Mutating a minibinder against a Bacillales DUF3885 protein

The target is a DUF3885 domain-containing protein from Bacillales: MQLHDYLNNKFPNLKLRPSLFYNWDFGIRFELGNPDEENIGSYMERVYFRAITLFNALHSIRDEIFVVANVHHAGEGNILKRRKVKIFNHHIKSKDILYRLQHQIIPYVFEDVYDIYDIETHRYLLKCKVQDVKYIHLIKAICNREMDIRPKIFHDVFFINLSKDTIFHIYDDRGCDIIASNKESIRPLYELYNDWVLEYDKEAIDKLFQ

The starting design is a 64-residue minibinder: MSLLKLKKIFFERAFEQFVGKDFNREDVKKFIEENSELVSQLKKYGLGEGFLRRALVRKLFASI

Computed backbone of the complex, before any changes:
């Protein structure tokens, strides 16, 4: 099943870009980093712990997923000086799975809301199982995005769970979005990790699960 | 000043200026120029202007 057909069926009218939470009815926004923490080691320890804990609570190792990366390139007059996307080579355990990697060039995913020209989105996607991904290392690299910490991944990465019909996205070290086709799929997360729900959005999220 | 505090100040200023408003590439460029002291300090942590532009746009859209 192709990503487009899956999204049209389970997440109709969703644009696969930040913010998932504000652009889908059934979602939770969780706080990762402690905004009051000043020590970067302690700060990142909580970011990693919460991100990995939430991922593990949502996913089983045999779940089928898409791993999707949006890579934005300036395209005017210079077709390709892009480097190969290292995310999949570094974080997918088996070369045999990597032959399934798909590459699409689409209009810049924010073209409708941001007045900027000559950017294309290179979307890379891989259908695999959770167990095929070094997801702990991948999640940490995503969390490092805005830090002087290596390895880091600058691109938006989405984990789409085809077994549970959820999408997991760490938008930065401050937090992550978890959305679902059916809110009952994520009610257990809401209940178990209620203390981690982002305070700014807690009232709206509480109403969703009343 | 720590990286975490510098980032907090930089992005809080950006939110005050841009959240809920139309903006374009030139608006973001001007913001970076007007905050050159913070940008210079963030650059010492490896966060250059190009990175800050991309991160600013992502954070603004992650907030809406």
């Amino acid at each position: 099943m192709q990503l487009h057909d899956y999204l049209n069926n389970k997440f109709p009218n969703l644009k696969l870009r930040p913010s998932l939470f504000y652009n889908w009815d059934f979602g939770i926004r969780f706080e990762l980093g402690n905004p009051d923490e000043e020590n970067i080691g302690s700060y990142m320890e909580r970011v990693y712990f919460r991100a990995i804990t939430l991922f593990n609570a949502l996913h089983s190792i045999r779940d089928e997923i898409f791993v999707v990366a949006n890579v934005h390139h300036a395209g005017e007059g210079n077709i390709l000086k892009r480097r190969k996307v290292k995310i999949f080579n570094h974080h997918i355990k088996s070369k045999d799975i990597l032959y399934r990697l798909q590459h699409q060039i689409i209009p810049y995913v924010f073209e409708d809301v941001y007045d900027i020209y000559d950017i294309e989105t290179h979307r890379y996607l891989l259908k695999c199982k959770v167990q095929d991904v070094k997801y702990i290392h991948l999640i940490k690299a995503i969390c490092n995005r805005e830090m002087d910490i290596r390895p880091k991944i600058f691109h938006d990465v989405f984990f789409i769970n085809l077994s549970k019909d959820t999408i997991f996205h760490i938008y930065d070290d401050r937090g992550c979005d978890i959305i679902a086709s059916n809110k009952e799929s994520i009610r257990p997360l809401y209940e178990l990790y209620n203390d981690w729900v982002l305070e700014y959005d807690k009232e709206a999220i509480d109403k969703l699960f009343q | 000043m720590s990286l975490l505090k510098l980032k907090k100040i930089f992005f809080e200023r950006a939110f005050e200026q841009f959240v809920g408003k139309d903006f374009n590439r030139e608006d973001v460029k001007k913001f970076i120029e007007e905050n050159s002291e913070l940008v210079s300090q963030l650059k010492k942590y490896g966060l250059g202007e190009g990175f800050l532009r991309r991160a600013l746009v992502r954070k603004l859209f992650a907030s809406i």

The site on the target includes acidic Glu146, Asp172 and Asp173, basic Arg29, Arg145 and Arg174, and aromatic or nonpolar Tyr43, Phe110, Val113, Tyr114, Met147 and Tyr171. The binder meets it mainly through helix 1, helix 3 and its C-terminal loop. All structures and outcomes here are computed rather than measured, with each change in binding reflecting how a structure prediction model rates that mutant's interface.

Each mutant is built on the best binder so far, called the working design, and compared with it.

What does p.Arg58Glu do in helix 3, where the binder's arginine forms a salt bridge with target Glu146 and lies against the like-charged target Arg145?

Prediction: The mutant ranks lower and is dropped. It cannot be placed reliably on the target, so no contacts explain the result. Losing the attraction to target Glu146 may outweigh any relief near Arg145.

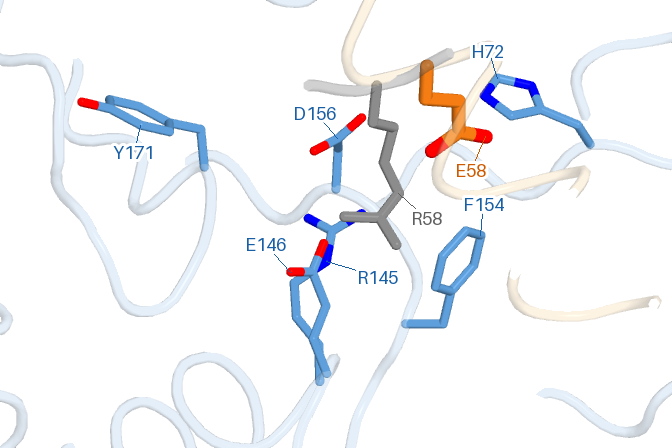
The p.Arg58Glu site, with the old side chain gray, the new one orange, and target residues including Arg145, Glu146 and Asp156 blue. Only one of the repeated predictions is pictured each time, with dashes for its possible hydrogen bonds; a bond that most other predictions lack is treated as absent in the text.

How does p.Ser2Arg fare, replacing a serine near the binder's N terminus that has no consistent target contact?

Prediction: It scores far below the working design, and serine stays. The model finds no dependable binding arrangement, leaving the cause unclear.

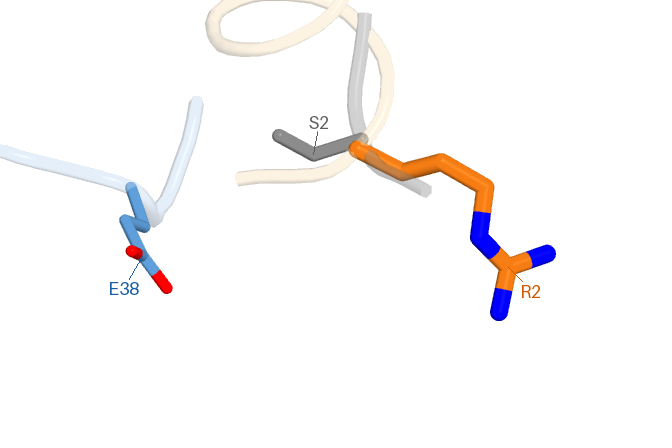
The p.Ser2Arg mutant laid onto the earlier design's pose, near target Glu38.

Binder Lys59, in helix 3, forms salt bridges with target Glu146 and Asp172, close to target Arg174. What follows from p.Lys59Glu?

Prediction: Predicted affinity decreases sharply, and the mutation is discarded. The mutant's placement is uncertain, but a negative charge facing the lysine's acidic partners would plausibly be repelled.

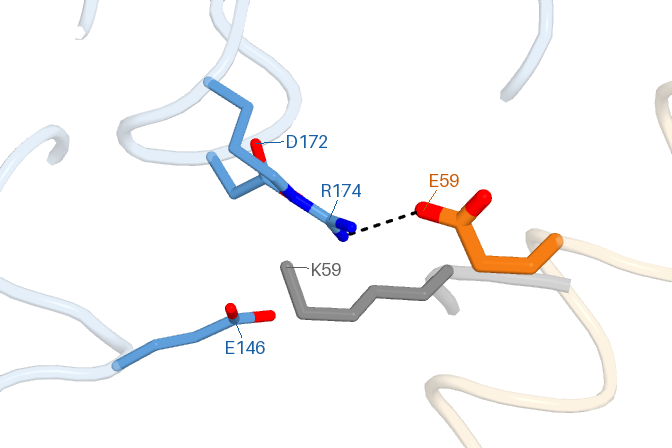
The p.Lys59Glu site with target Glu146, Asp172 and Arg174.

What happens with p.Val19Ala, which trims a binder loop residue that makes no lasting contact with the target?

Prediction: This mutant ranks higher and becomes the working design. Ala19 also lacks a steady contact, but elsewhere binder Ala62 meets target Pro18, and binder Ile64 gains packing against target Tyr171 and a backbone hydrogen bond to Arg174. Binder Arg58 parts from target Arg145 and Glu146, and binder Arg25 eases off target Ile116. The benefit seems indirect, perhaps arising from how the loop settles.

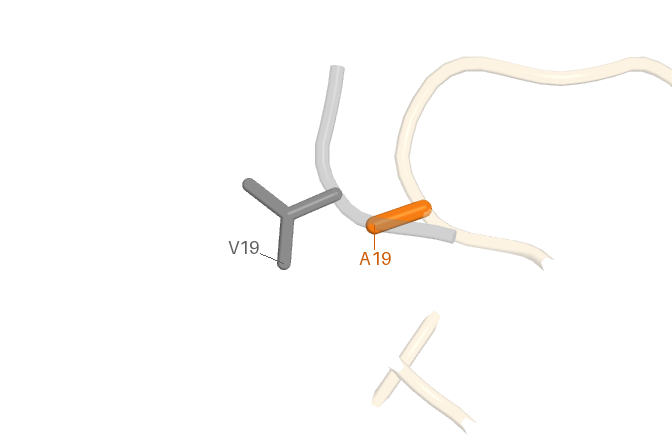
The p.Val19Ala site, with no target residue near enough to draw.

What if p.Lys59Gln puts a neutral amide in place of the lysine that pairs with target Glu146 and Asp172?

Prediction: The mutation is predicted to be damaging and is not kept. Glutamine rests against target Arg174 and hydrogen-bonds to it, but the salt bridges disappear. The new contact probably cannot make up for that lost charge pairing.

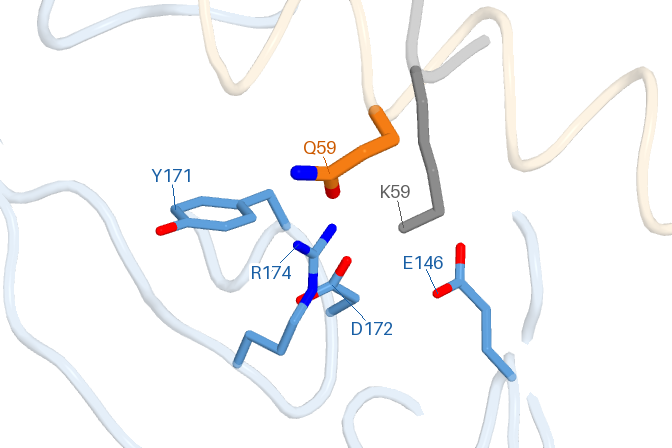
The p.Lys59Gln site among target Glu146, Tyr171, Asp172 and Arg174.

In helix 1, binder Lys7 pairs with target Glu146 and Asp173 and hydrogen-bonds to the Glu146 backbone, while binder Ala62, in the terminal loop, touches target Pro18. How do p.Lys7Arg and p.Ala62Val fare together?

Prediction: The pair ranks far worse, and neither is retained. The binder shifts, with Arg7 keeping the bridge to target Asp173 but losing Glu146 and approaching the positive Arg174. Binder Val62 only grazes target Tyr22. Charge repulsion or extra bulk in the loop could be responsible, but the two effects cannot be separated.

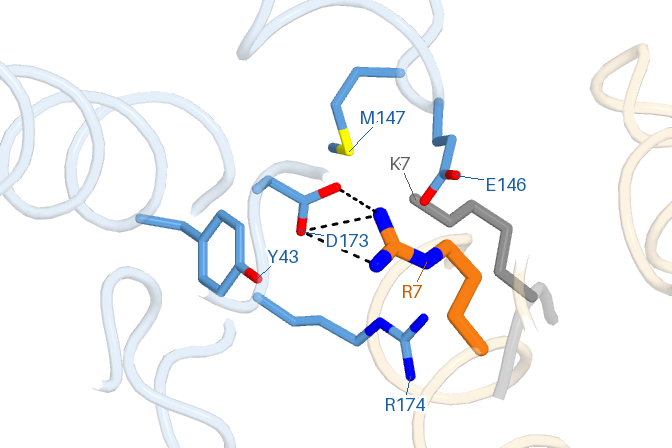
The p.Lys7Arg site with target Glu146, Met147, Asp173 and Arg174.

What does p.Ala62Tyr do alone, placing an aromatic ring where alanine meets target Pro18?

Prediction: Predicted affinity decreases greatly, so alanine remains. Tyr62 merely brushes target Tyr22 and Arg29, and in the shifted complex binder Arg58 and Ile64 lose contacts with target Tyr171. The ring may displace the binder without finding good packing of its own.

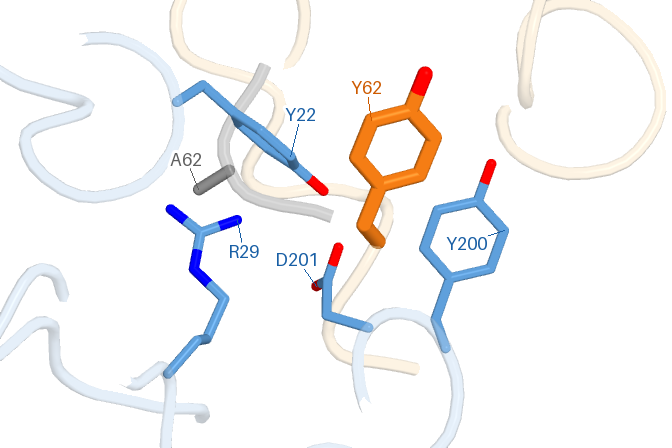
The p.Ala62Tyr site, with the old binder laid onto the new pose, beside target Tyr22, Arg29, Tyr200 and Asp201.

Binder Arg25, in helix 2, skims target Tyr114 and Ile116, and the binder's terminal Ile64 lies against target Tyr171 with a backbone hydrogen bond to Arg174. What comes of combining p.Arg25Phe and p.Ile64Trp?

Prediction: The mutant scores below the working design and is set aside. Phe25 settles against target Tyr114 and Ile116, and Trp64 against target Pro35, Tyr43 and Arg174, keeping the backbone bond. However, the binder moves, and its Phe61 loses target Phe110 and Tyr114. New packing seems to come at the expense of old, though neither mutation can be blamed individually.

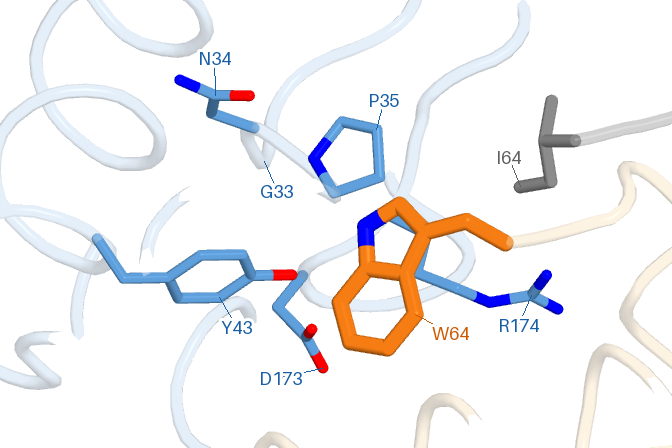
The p.Ile64Trp site, with the old binder overlaid on the new pose, near target Pro35, Tyr43 and Arg174.

What is the effect of p.Phe61Tyr, which adds a hydroxyl to a terminal-loop ring resting against target Phe110 and Tyr114?

Prediction: It is predicted to be highly damaging, and phenylalanine stays. Tyr61 instead contacts target Val113 and makes a backbone hydrogen bond to target Ser19, while binder Ala62 and Ile64 lose their contacts. A polar tip may be hard to accommodate on this largely hydrophobic patch, unsettling the rest of the loop.

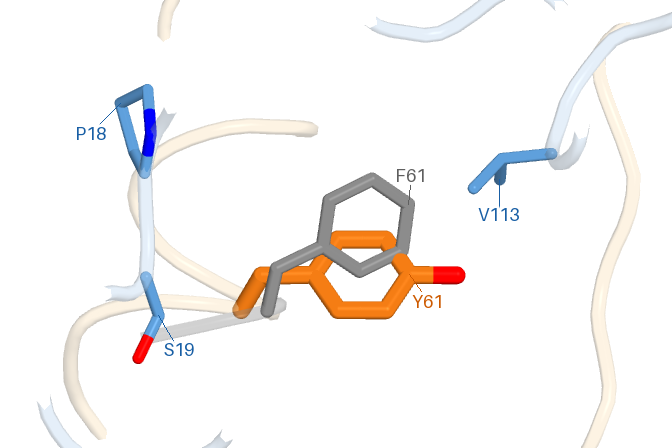
The p.Phe61Tyr site, with the old binder laid onto the new pose, alongside target Pro18, Ser19 and Val113.

Binder Phe11, in helix 1, only just reaches target Glu146, while binder Ile64 contacts target Tyr171 and Arg174. What do p.Phe11Tyr and p.Ile64Val do together?

Prediction: Predicted affinity increases, and both enter the working design. Tyr11 hydrogen-bonds to target Glu146 and lies against it and Arg174, whereas Val64 has no stable contact. As the binder shifts, its Lys7 trades a hydrogen bond to the target backbone for packing against target Glu146 and Met147, and its Lys59 loses its salt bridges. The new hydroxyl is a plausible contributor, but neither mutation is tested alone.

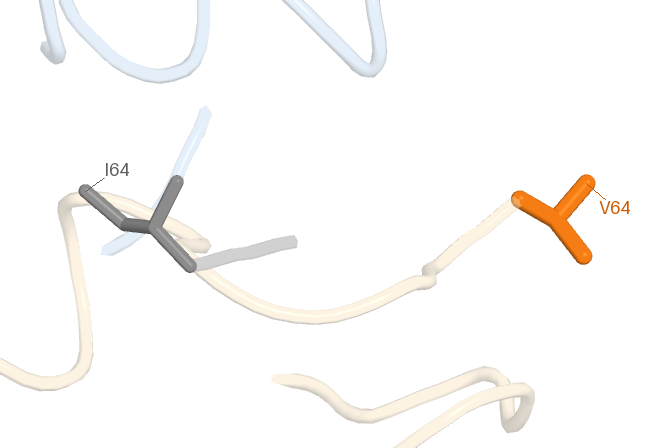
The p.Ile64Val site, with the old binder overlaid on the new pose and no target residue close enough to show.

How does p.Leu60Phe fare in helix 3, where leucine sits against target Ser19 and Tyr171?

Prediction: It ranks better and is carried forward. Phe60 itself makes only glancing contact with target Ser19, Tyr22 and Arg29. Elsewhere, binder Phe15 and Ala19 reach target Leu198 and Tyr200, respectively, and the binder's Lys59 backbone bonds to target Arg29, although binder Lys8 and Arg25 give up some contact. The gain may come from reseating the binder more than from the ring's own packing.

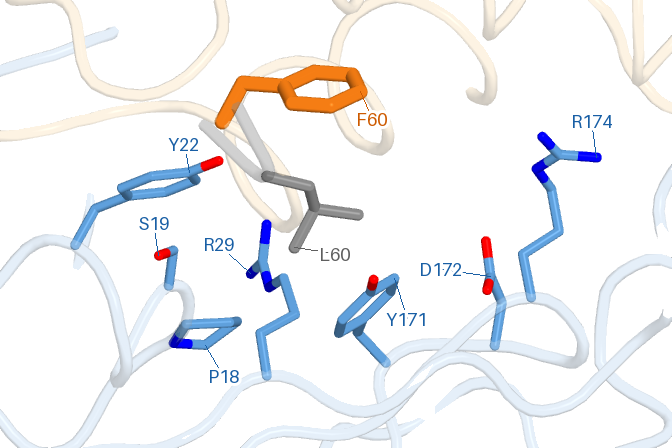
The p.Leu60Phe site with target residues including Ser19, Tyr22, Arg29 and Tyr171.

Binder Leu3, in helix 1, touches target Met147, and binder Phe61 now lies against target Val113 with a backbone hydrogen bond to Asn23. What results from p.Leu3Trp with p.Phe61Gln?

Prediction: This mutant ranks far lower and is abandoned. No trustworthy complex emerges, so its contacts offer no explanation. Crowding at binder position 3 and lost hydrophobic packing at position 61 are both possible.

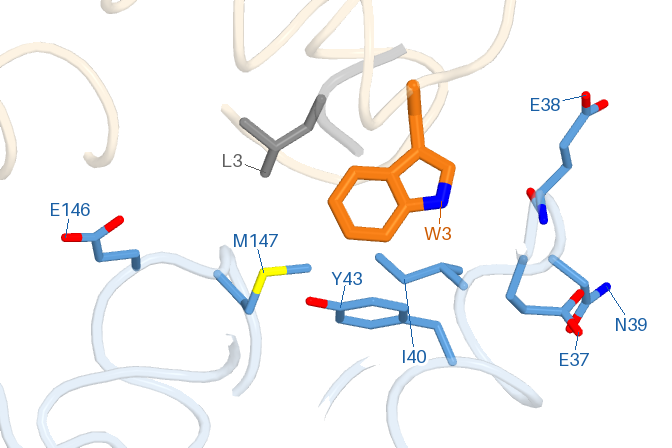
The p.Leu3Trp site with target residues including Glu38, Ile40, Tyr43 and Met147.

Binder Lys59 again pairs with target Glu146 and Asp172, while also packing against target Tyr171 and Asp172 and bonding through its backbone to target Arg29. What happens when p.Lys59Arg swaps one positive side chain for another?

Prediction: The mutant scores far below the working design, so lysine is retained. Arg59 preserves all these contacts except the packing against target Asp172, but neighboring binder Arg58 exchanges its hydrogen bonds to target Ser19 and Tyr171 for packing against His169 and Tyr171. The broader guanidinium group may disturb the local fit. Together with the glutamate and glutamine results, this suggests that both charge and shape matter here.

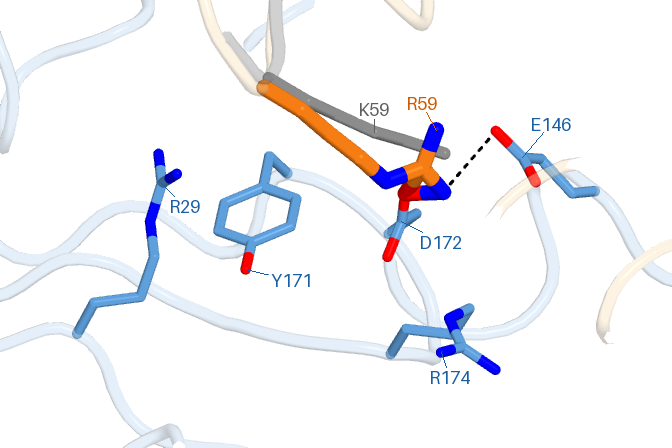
The p.Lys59Arg site among target Arg29, Glu146, Tyr171, Asp172 and Arg174.

What of p.Ala19Met with p.Ala62Val, enlarging loop alanines that now touch target Tyr200 and Tyr22, respectively?

Prediction: There is a large decrease in predicted affinity, and both alanines stay. The new residues keep those contacts and Met19 also reaches target Tyr22, but binder Phe15 loses target Leu198, and binder Arg58 loses its backbone bond with target Ser19. Added bulk may hold the surfaces apart. That fits the earlier results at both positions, without showing which mutation matters more.

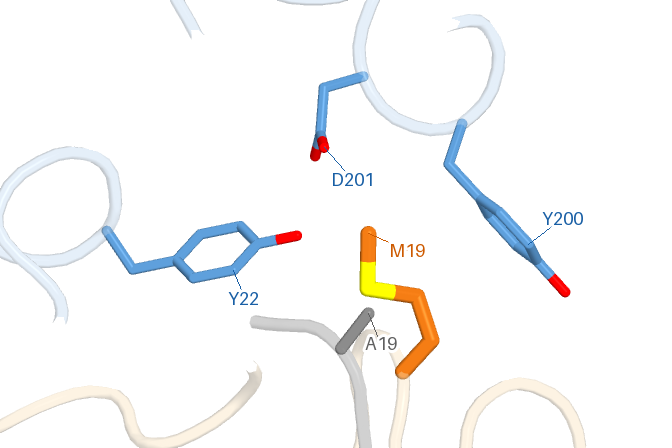
The p.Ala19Met site beside target Tyr22, Tyr200 and Asp201.

What does p.Arg53Lys do in helix 3, where the arginine's backbone hydrogen-bonds to target Tyr114?

Prediction: It is predicted to be tolerated, ranking about level with the working design, which keeps arginine. Lys53 has only faint contact with target Tyr114, suggesting that the hydrogen bond contributes little.

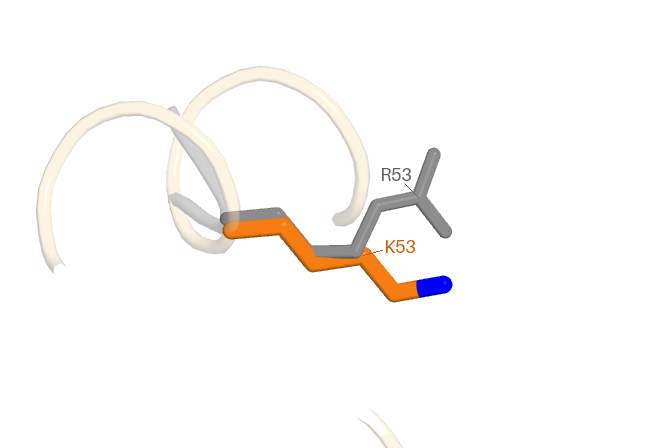
The p.Arg53Lys site, with no target residue within drawing range.

The best design overall carries p.Phe11Tyr, p.Val19Ala, p.Leu60Phe and p.Ile64Val. It scores far above the start and has a confidently predicted interface.

Its sequence is: MSLLKLKKIFYERAFEQFAGKDFNREDVKKFIEENSELVSQLKKYGLGEGFLRRALVRKFFASV

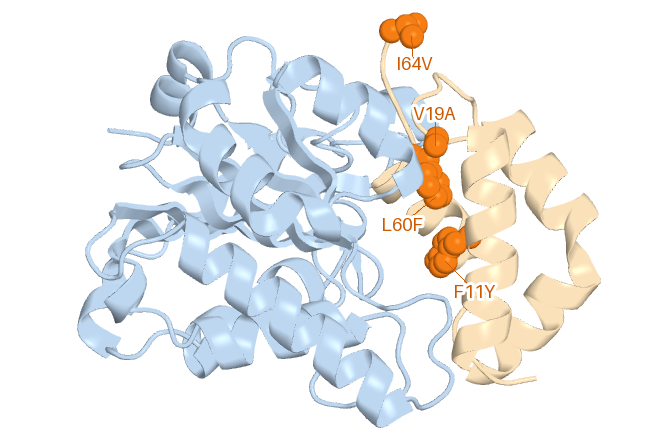
The whole final complex, with the target pale blue, the binder pale orange, and side chains that differ from the start as orange spheres.

What, then, does this target want from a binder?

The predictions favor lysines facing the target's acidic residues: binder Lys7 with target Glu146 and Asp173, binder Lys59 with target Glu146 and Asp172, and binder Lys8, which is never varied, with target Asp36. At position 59, lysine outranks glutamate, glutamine and even arginine. Binder position 58 favors arginine over glutamate, pairing with target Asp156 and hydrogen-bonding to the target backbone at Ser19 and Tyr171. Binder Tyr11 adds a hydrogen bond to target Glu146, though its predicted benefit is seen only alongside Val64.

Around this charged center, the modelled interface uses nonpolar packing. Binder Leu3 and Leu4 cover target Met147, binder Phe15 meets target Leu198 and Tyr200, and binder Val57 and Phe61 share the target patch of Phe110, Val113 and Tyr114. The predictions favor phenylalanine at binder positions 60 and 61 and small alanines at 19 and 62. They argue against acids at 58 or 59, arginine at 2, added polarity at 61, and bulkier loop residues that gain local contacts while disturbing those already in place.